Changing a minibinder against a DUF3168 protein

The surface this binder covers is mostly helix, with greasy side chains and small residues at one end, polar groups in the middle, and charged residues on a loop and strand at the other end. It belongs to a DUF3168 domain-containing protein from Paracoccaceae.

Target sequence: MSGERKALRADLRAAIDGIKSLYGPLATAPVISAWAQSLDPKALPVIGVATPSEECSAATQDTTALDLTAVVVIKRVERTGDDGTALEDALDDDAEALIGPIEAAMQSARRDFELRSSAIDISGAGSPRVGTLTLTFAASDHRARTIP

Starting binder, 80 residues: SIVDKKIERIIRRLERLEKIRAKPEGVSPFSIFYAKATIDTVEWILEEYELTEKQRRELEELRRILKGILKDFEEIVRRR

Predicted complex (target, then binder):
Amino acid sequence: MSGERKALRADLRAAIDGIKSLYGPLATAPVISAWAQSLDPKALPVIGVATPSEECSAATQDTTALDLTAVVVIKRVERTGDDGTALEDALDDDAEALIGPIEAAMQSARRDFELRSSAIDISGAGSPRVGTLTLTFAASDHRARTIP
Amino acid sequence: SIVDKKIERIIRRLERLEKIRAKPEGVSPFSIFYAKATIDTVEWILEEYELTEKQRRELEELRRILKGILKDFEEIVRRR
């Protein structure tokens, strides 16, 4: 049970490492835990990964279905003199550029892996502001496949 | 249906890849990776899922279009 989240997280980190090296804007961003707190604004941008939950259900008398959640977080810092518009736009650009490739990379490894939600949060306090893009994915095991 | 939702998501990726193709100066090895990985996803669905005849035809057409986009991206990058 717990090994499944660890494996998913490892695969997601590997996919993100490949994607960020090719993407450009985040090529040097470290991949860290999405649970990381108290980040120095000078260390941004960063990419966070977590697998915060799994939901188990009985699929048959002897089997368990797993529904896993994966989270990818992108944190960026506001440039001087910005009213938050450029920060929000940069995070929207990241989402538009990265959701598809992340899904495709995980699916290329034969995982059911699809976006559930995309959300942006811009801090209302502090200078500089920090923006957070949170991408939430469902990683489900579907028994409807015709091939084992 | 699960397969119809997967097809819808692939169509959205195709739309994004078409936008990338429309600005050839922005095509990169990242674009090539994205097109290749999307083709892999289509091939996975074709191999592993029960498909109606309509769904199969749609996925085969998407694969053909995506392979054309990939070829264009590879040529653009090669010429640099």

All structures and binding outcomes here are computed, and none is measured. Each round changes the best binder so far, called the reference, and carries forward only if it improves on it.

Round 1. W44Q replaces a tryptophan on binder helix 2 that lies against target Q107, R110, R111 and D112. This binder is predicted to bind far more weakly than the reference. It has no reliable pose, but glutamine probably cannot replace the broad surface of the ring.

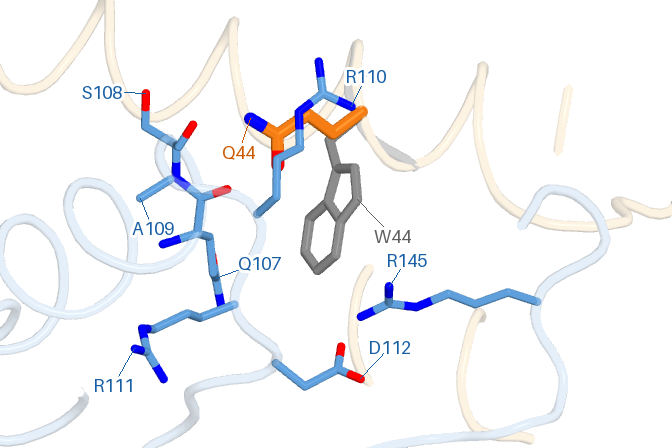
W44Q laid onto the reference pose near target Q107, R110 and D112, with the old side chain gray, the new one orange and target residues blue. Dashes in these pictures mark polar contacts in a single prediction; the text counts only contacts that most of the models share.

Round 2. R13V, on helix 1, replaces an arginine that forms a salt bridge with target E103, touches A104 and hydrogen-bonds to Q107. Relative to the reference, it makes the modelled interaction weaker. The pose is uncertain, though a short, nonpolar valine presumably forfeits the bond to Q107.

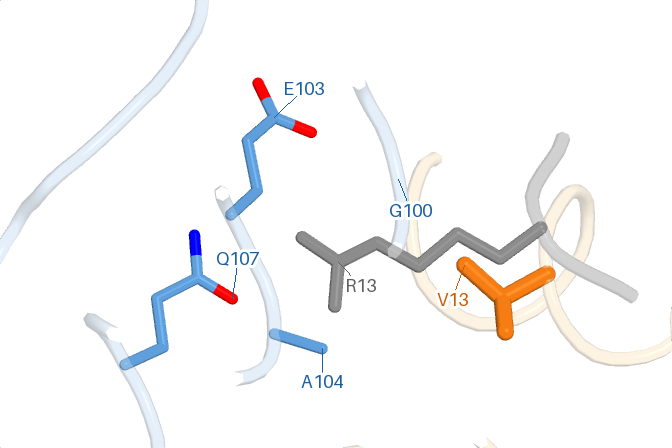
R13V beside target E103, A104 and Q107.

Round 3. Y34M/E50L changes a helix 2 tyrosine resting on target G100 and P101, and a loop glutamate with no lasting target contact. The prediction is a probable impairment. M34 reaches the same pair, and binder F33 adds P101. A flat ring may cover this patch better, but either change could be responsible.

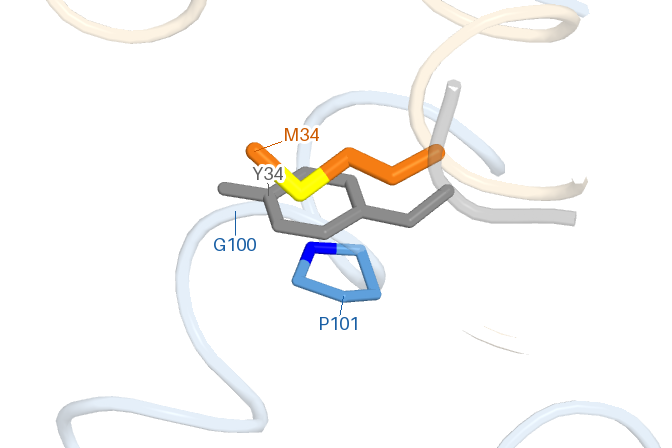
Y34M over target G100 and P101.

Round 4. P29K/F30L/I65L changes two helix 2 residues, a proline grazing target L22 and a phenylalanine against L22, Y23 and P101, plus a helix 3 residue outside the interface. This binder is predicted to bind far more strongly and becomes the reference. K29 and L30 keep the old partners, L65 has none, and binder F33 and Y34 gain target P101 and A104, respectively. Binder K6, D40 and W44 give up some contact. Perhaps the greasy end seats better, though no single change can be credited.

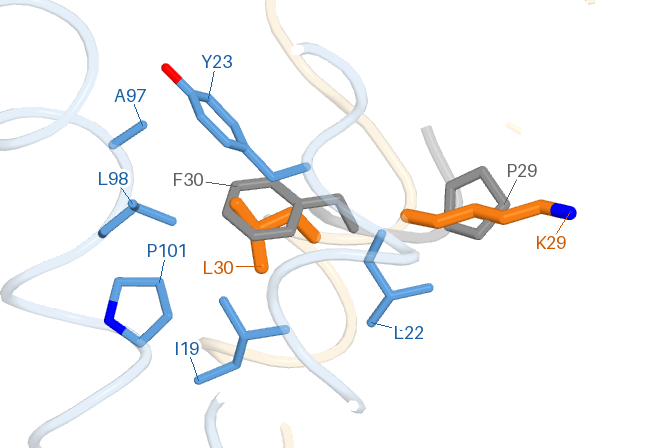
F30L and P29K near target I19, L22, Y23 and P101.

Round 5. R9Q replaces a helix 1 arginine that leans on target E114 and pairs with its charge. It makes the modelled interaction neither clearly stronger nor weaker. Q9 hydrogen-bonds to E114, suggesting that a neutral polar contact is enough.

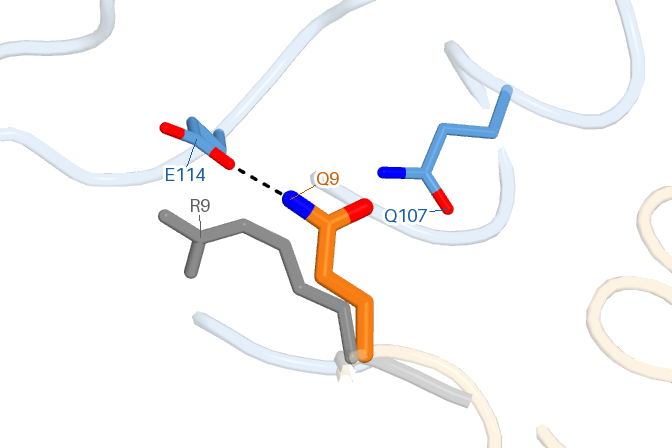
R9Q with target Q107 and E114.

Round 6. R9V/L30V/W44Y changes the residues touching target E114, the L22, Y23 and P101 patch, and R110 and R111, respectively. The prediction is a large impairment. V9 only grazes the target and Y44 holds just R110, while V30 keeps its partners and adds a backbone hydrogen bond to L22. Lost reach at 9 and 44 is a plausible cause.

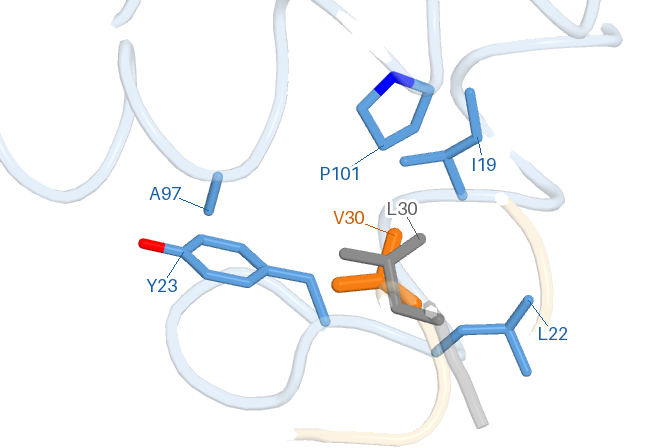
L30V among target I19, L22, Y23 and P101.

Round 7. R9L/R13E/A37Y replaces the arginines paired with target E114 and E103, and a helix 2 alanine against target A104. This binder is expected to bind far more weakly, and no dependable pose emerges. Tyrosine may crowd A104, E13 may repel E103, and leucine cannot hydrogen-bond to E114.

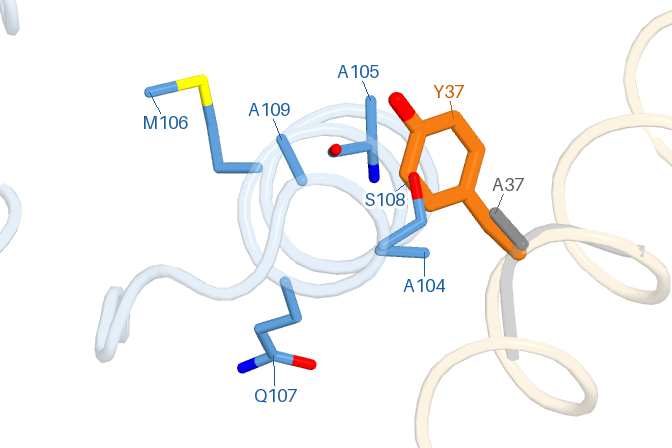
A37Y laid onto the reference pose near target A104, A105 and S108.

Round 8. Y34R/E47I changes the tyrosine covering target G100, P101 and A104, and a helix 2 glutamate paired with target R110. Together they make the computed interaction weaker. R34 misses A104 and I47 finds no steady partner. Either loss might outweigh the new salt bridges from binder R9 and R12 to target D112 and E114.

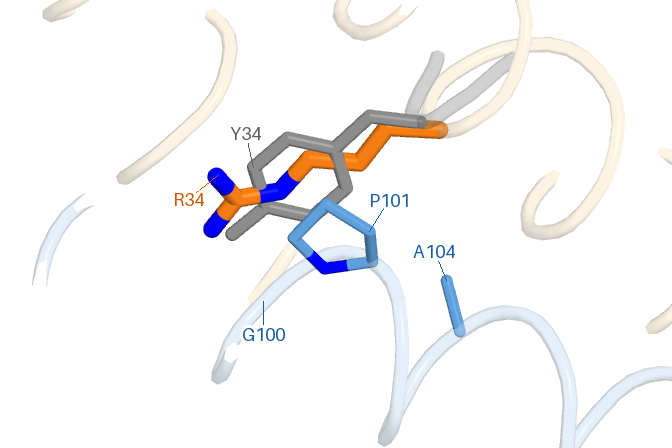
Y34R over target G100, P101 and A104.

Round 9. R9A trims the arginine paired with target E114 to a methyl group. The prediction is a probable impairment. A9 has no lasting contact. Since glutamine is tolerated, this position seems to need a polar group that reaches E114.

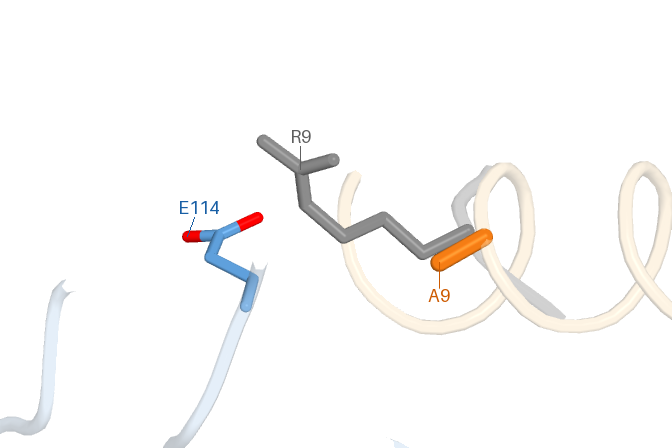
R9A opposite target E114.

Round 10. R16I/D40E changes a helix 1 arginine paired with target E96 and a helix 2 aspartate against target S108. This binder is predicted to bind more strongly, and both changes join the reference. I16 has no steady partner and E40 still touches S108, so the contacts do not explain the gain.

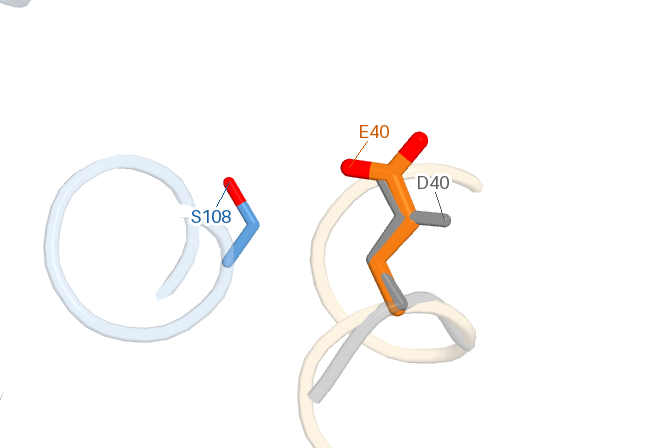
D40E beside target S108.

Round 11. K29E/T41V changes the lysine brushing target L22 and a helix 2 threonine that touches target Q107 and hydrogen-bonds to the S108 backbone. The pair leaves the modelled interaction about as strong as before. E29 stays peripheral, while V41 nestles against Q107 and S108. Valine's similar shape may make up for the missing hydroxyl.

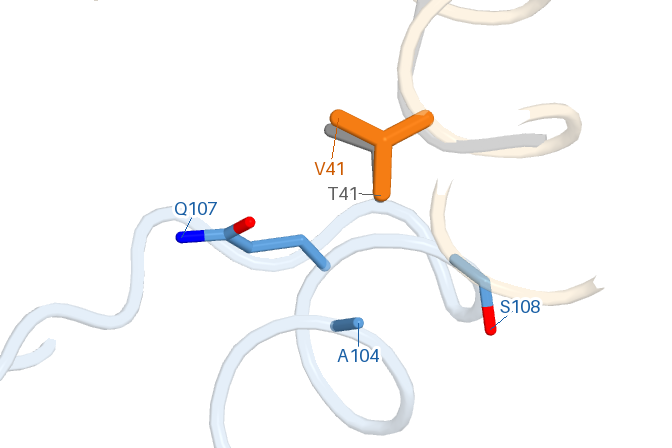
T41V near target A104, Q107 and S108.

Round 12. R9H/F33I changes the arginine at target E114 and a helix 2 phenylalanine spanning target I19, L22, P101 and A105. The prediction is a large impairment. H9 touches E114 without a salt bridge, and I33 reaches only L22, although binder L30 picks up I19. An underfilled hydrophobic patch is a likely cause, but histidine may contribute.

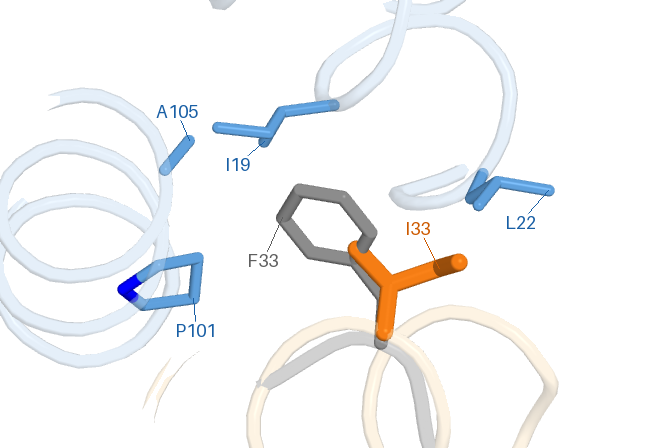
F33I among target I19, L22, P101 and A105.

Round 13. R13H replaces the arginine contacting target E103, A104 and Q107. This binder is predicted to bind more strongly and becomes the reference. H13 loses the E103 salt bridge, keeps A104 and the Q107 hydrogen bond, and adds G100. A compact polar ring may suit the shallow surface that glycine and alanine leave. Nearby salt bridges also shift: binder R9 takes over target D112 from K6, and binder R12 reaches target E114.

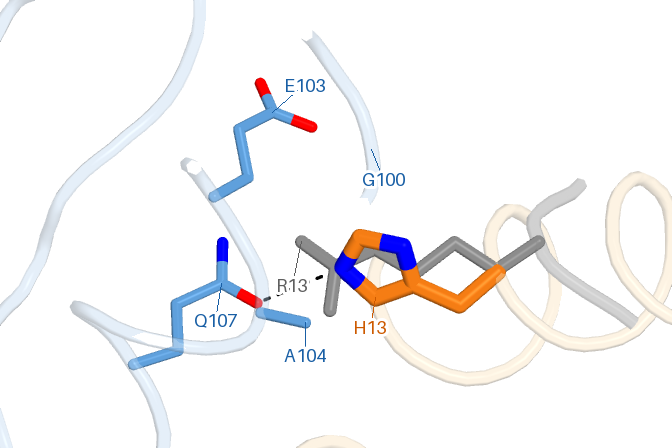
R13H beside target G100, E103, A104 and Q107.

Round 14. H13R/Y34M/E48Y changes the histidine at target G100, A104 and Q107, the tyrosine over G100, P101 and A104, and a helix 2 glutamate paired with target R110. They make the modelled interaction weaker. R13 regains E103 without bonding to Q107, M34 misses A104, and Y48 touches R110 with no charge to offer. Undoing round 13 probably explains part of the drop.

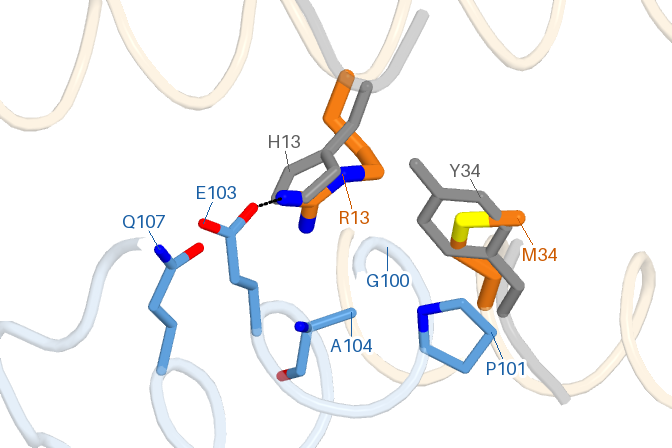
H13R and Y34M near target G100, P101, E103, A104 and Q107.

Round 15. L30P/E48P changes the leucine against target I19, L22, Y23 and P101, and the glutamate at target R110. The prediction is a probable impairment. P30 keeps only L22 and Y23, and P48 loses contact, though binder E47 pairs with R110. Proline may also disturb helix 2, especially near its C-terminal end.

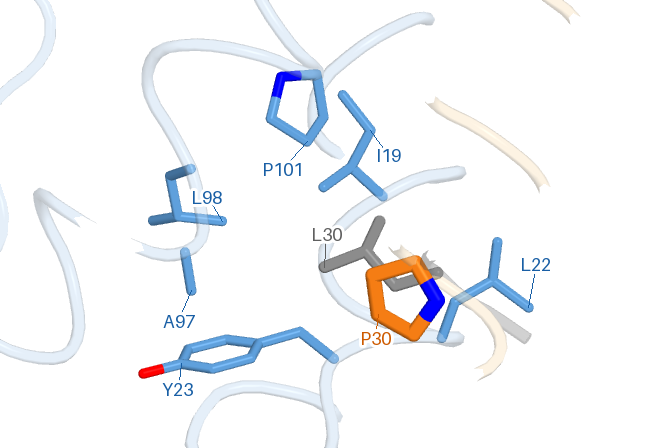
L30P near target I19, L22, Y23 and P101.

Round 16. H13N/K29I/T41A changes the histidine at target G100, A104 and Q107, the lysine skimming target L22, and the threonine at target Q107 and S108. This binder is expected to bind more weakly. N13 keeps only the Q107 hydrogen bond, I29 stays marginal, and A41 loses the bond to S108. The smaller side chains at 13 and 41 probably cover too little surface.

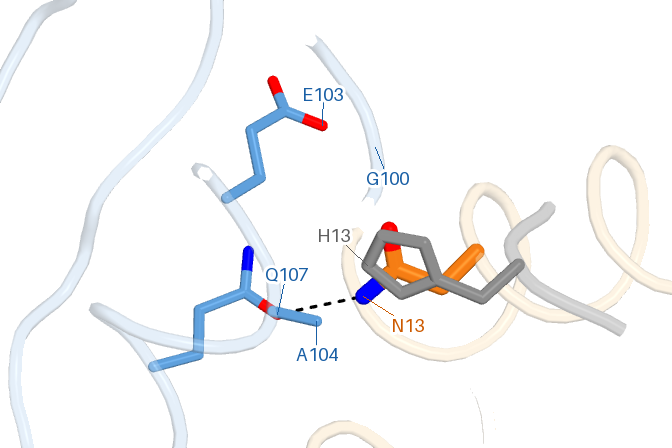
H13N beside target G100, A104 and Q107.

The best design is that of round 13, carrying R13H/R16I/P29K/F30L/D40E/I65L. It is predicted to bind far more strongly than the start, with a confidently modelled interface.

Final sequence: SIVDKKIERIIRHLEILEKIRAKPEGVSKLSIFYAKATIETVEWILEEYELTEKQRRELEELRRLLKGILKDFEEIVRRR

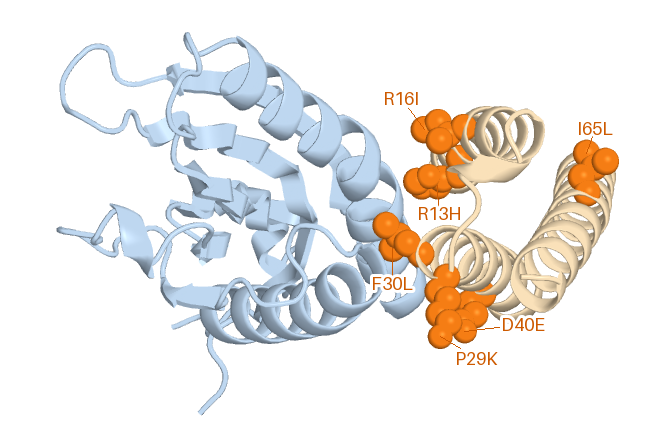
The final complex, with the target pale blue, the binder pale orange and side chains that differ from the start as orange spheres.

For this target, the predictions favor a helix that lays hydrophobic side chains over target I19, L22, Y23 and P101. On the binder, that means leucine at 30 and aromatic rings at 33 and 34, followed by a small residue at 37 opposite target A104. Further along, they favor threonine or similarly shaped valine at 41, with tryptophan at 44 and glutamate at 48 against target R110. Of these positions, only 44 is tested alone.

On binder helix 1, they favor histidine at 13, which both covers the surface and hydrogen-bonds to target Q107, and a long polar side chain at 9 for target E114. Salt bridges to target E96 and E103 appear dispensable. The predictions argue against short nonpolar residues at 9 or 13 and against giving up W44. More tentatively, they disfavor removing the rings at 33 and 34, adding bulk at 37, or placing proline at 30 and 48.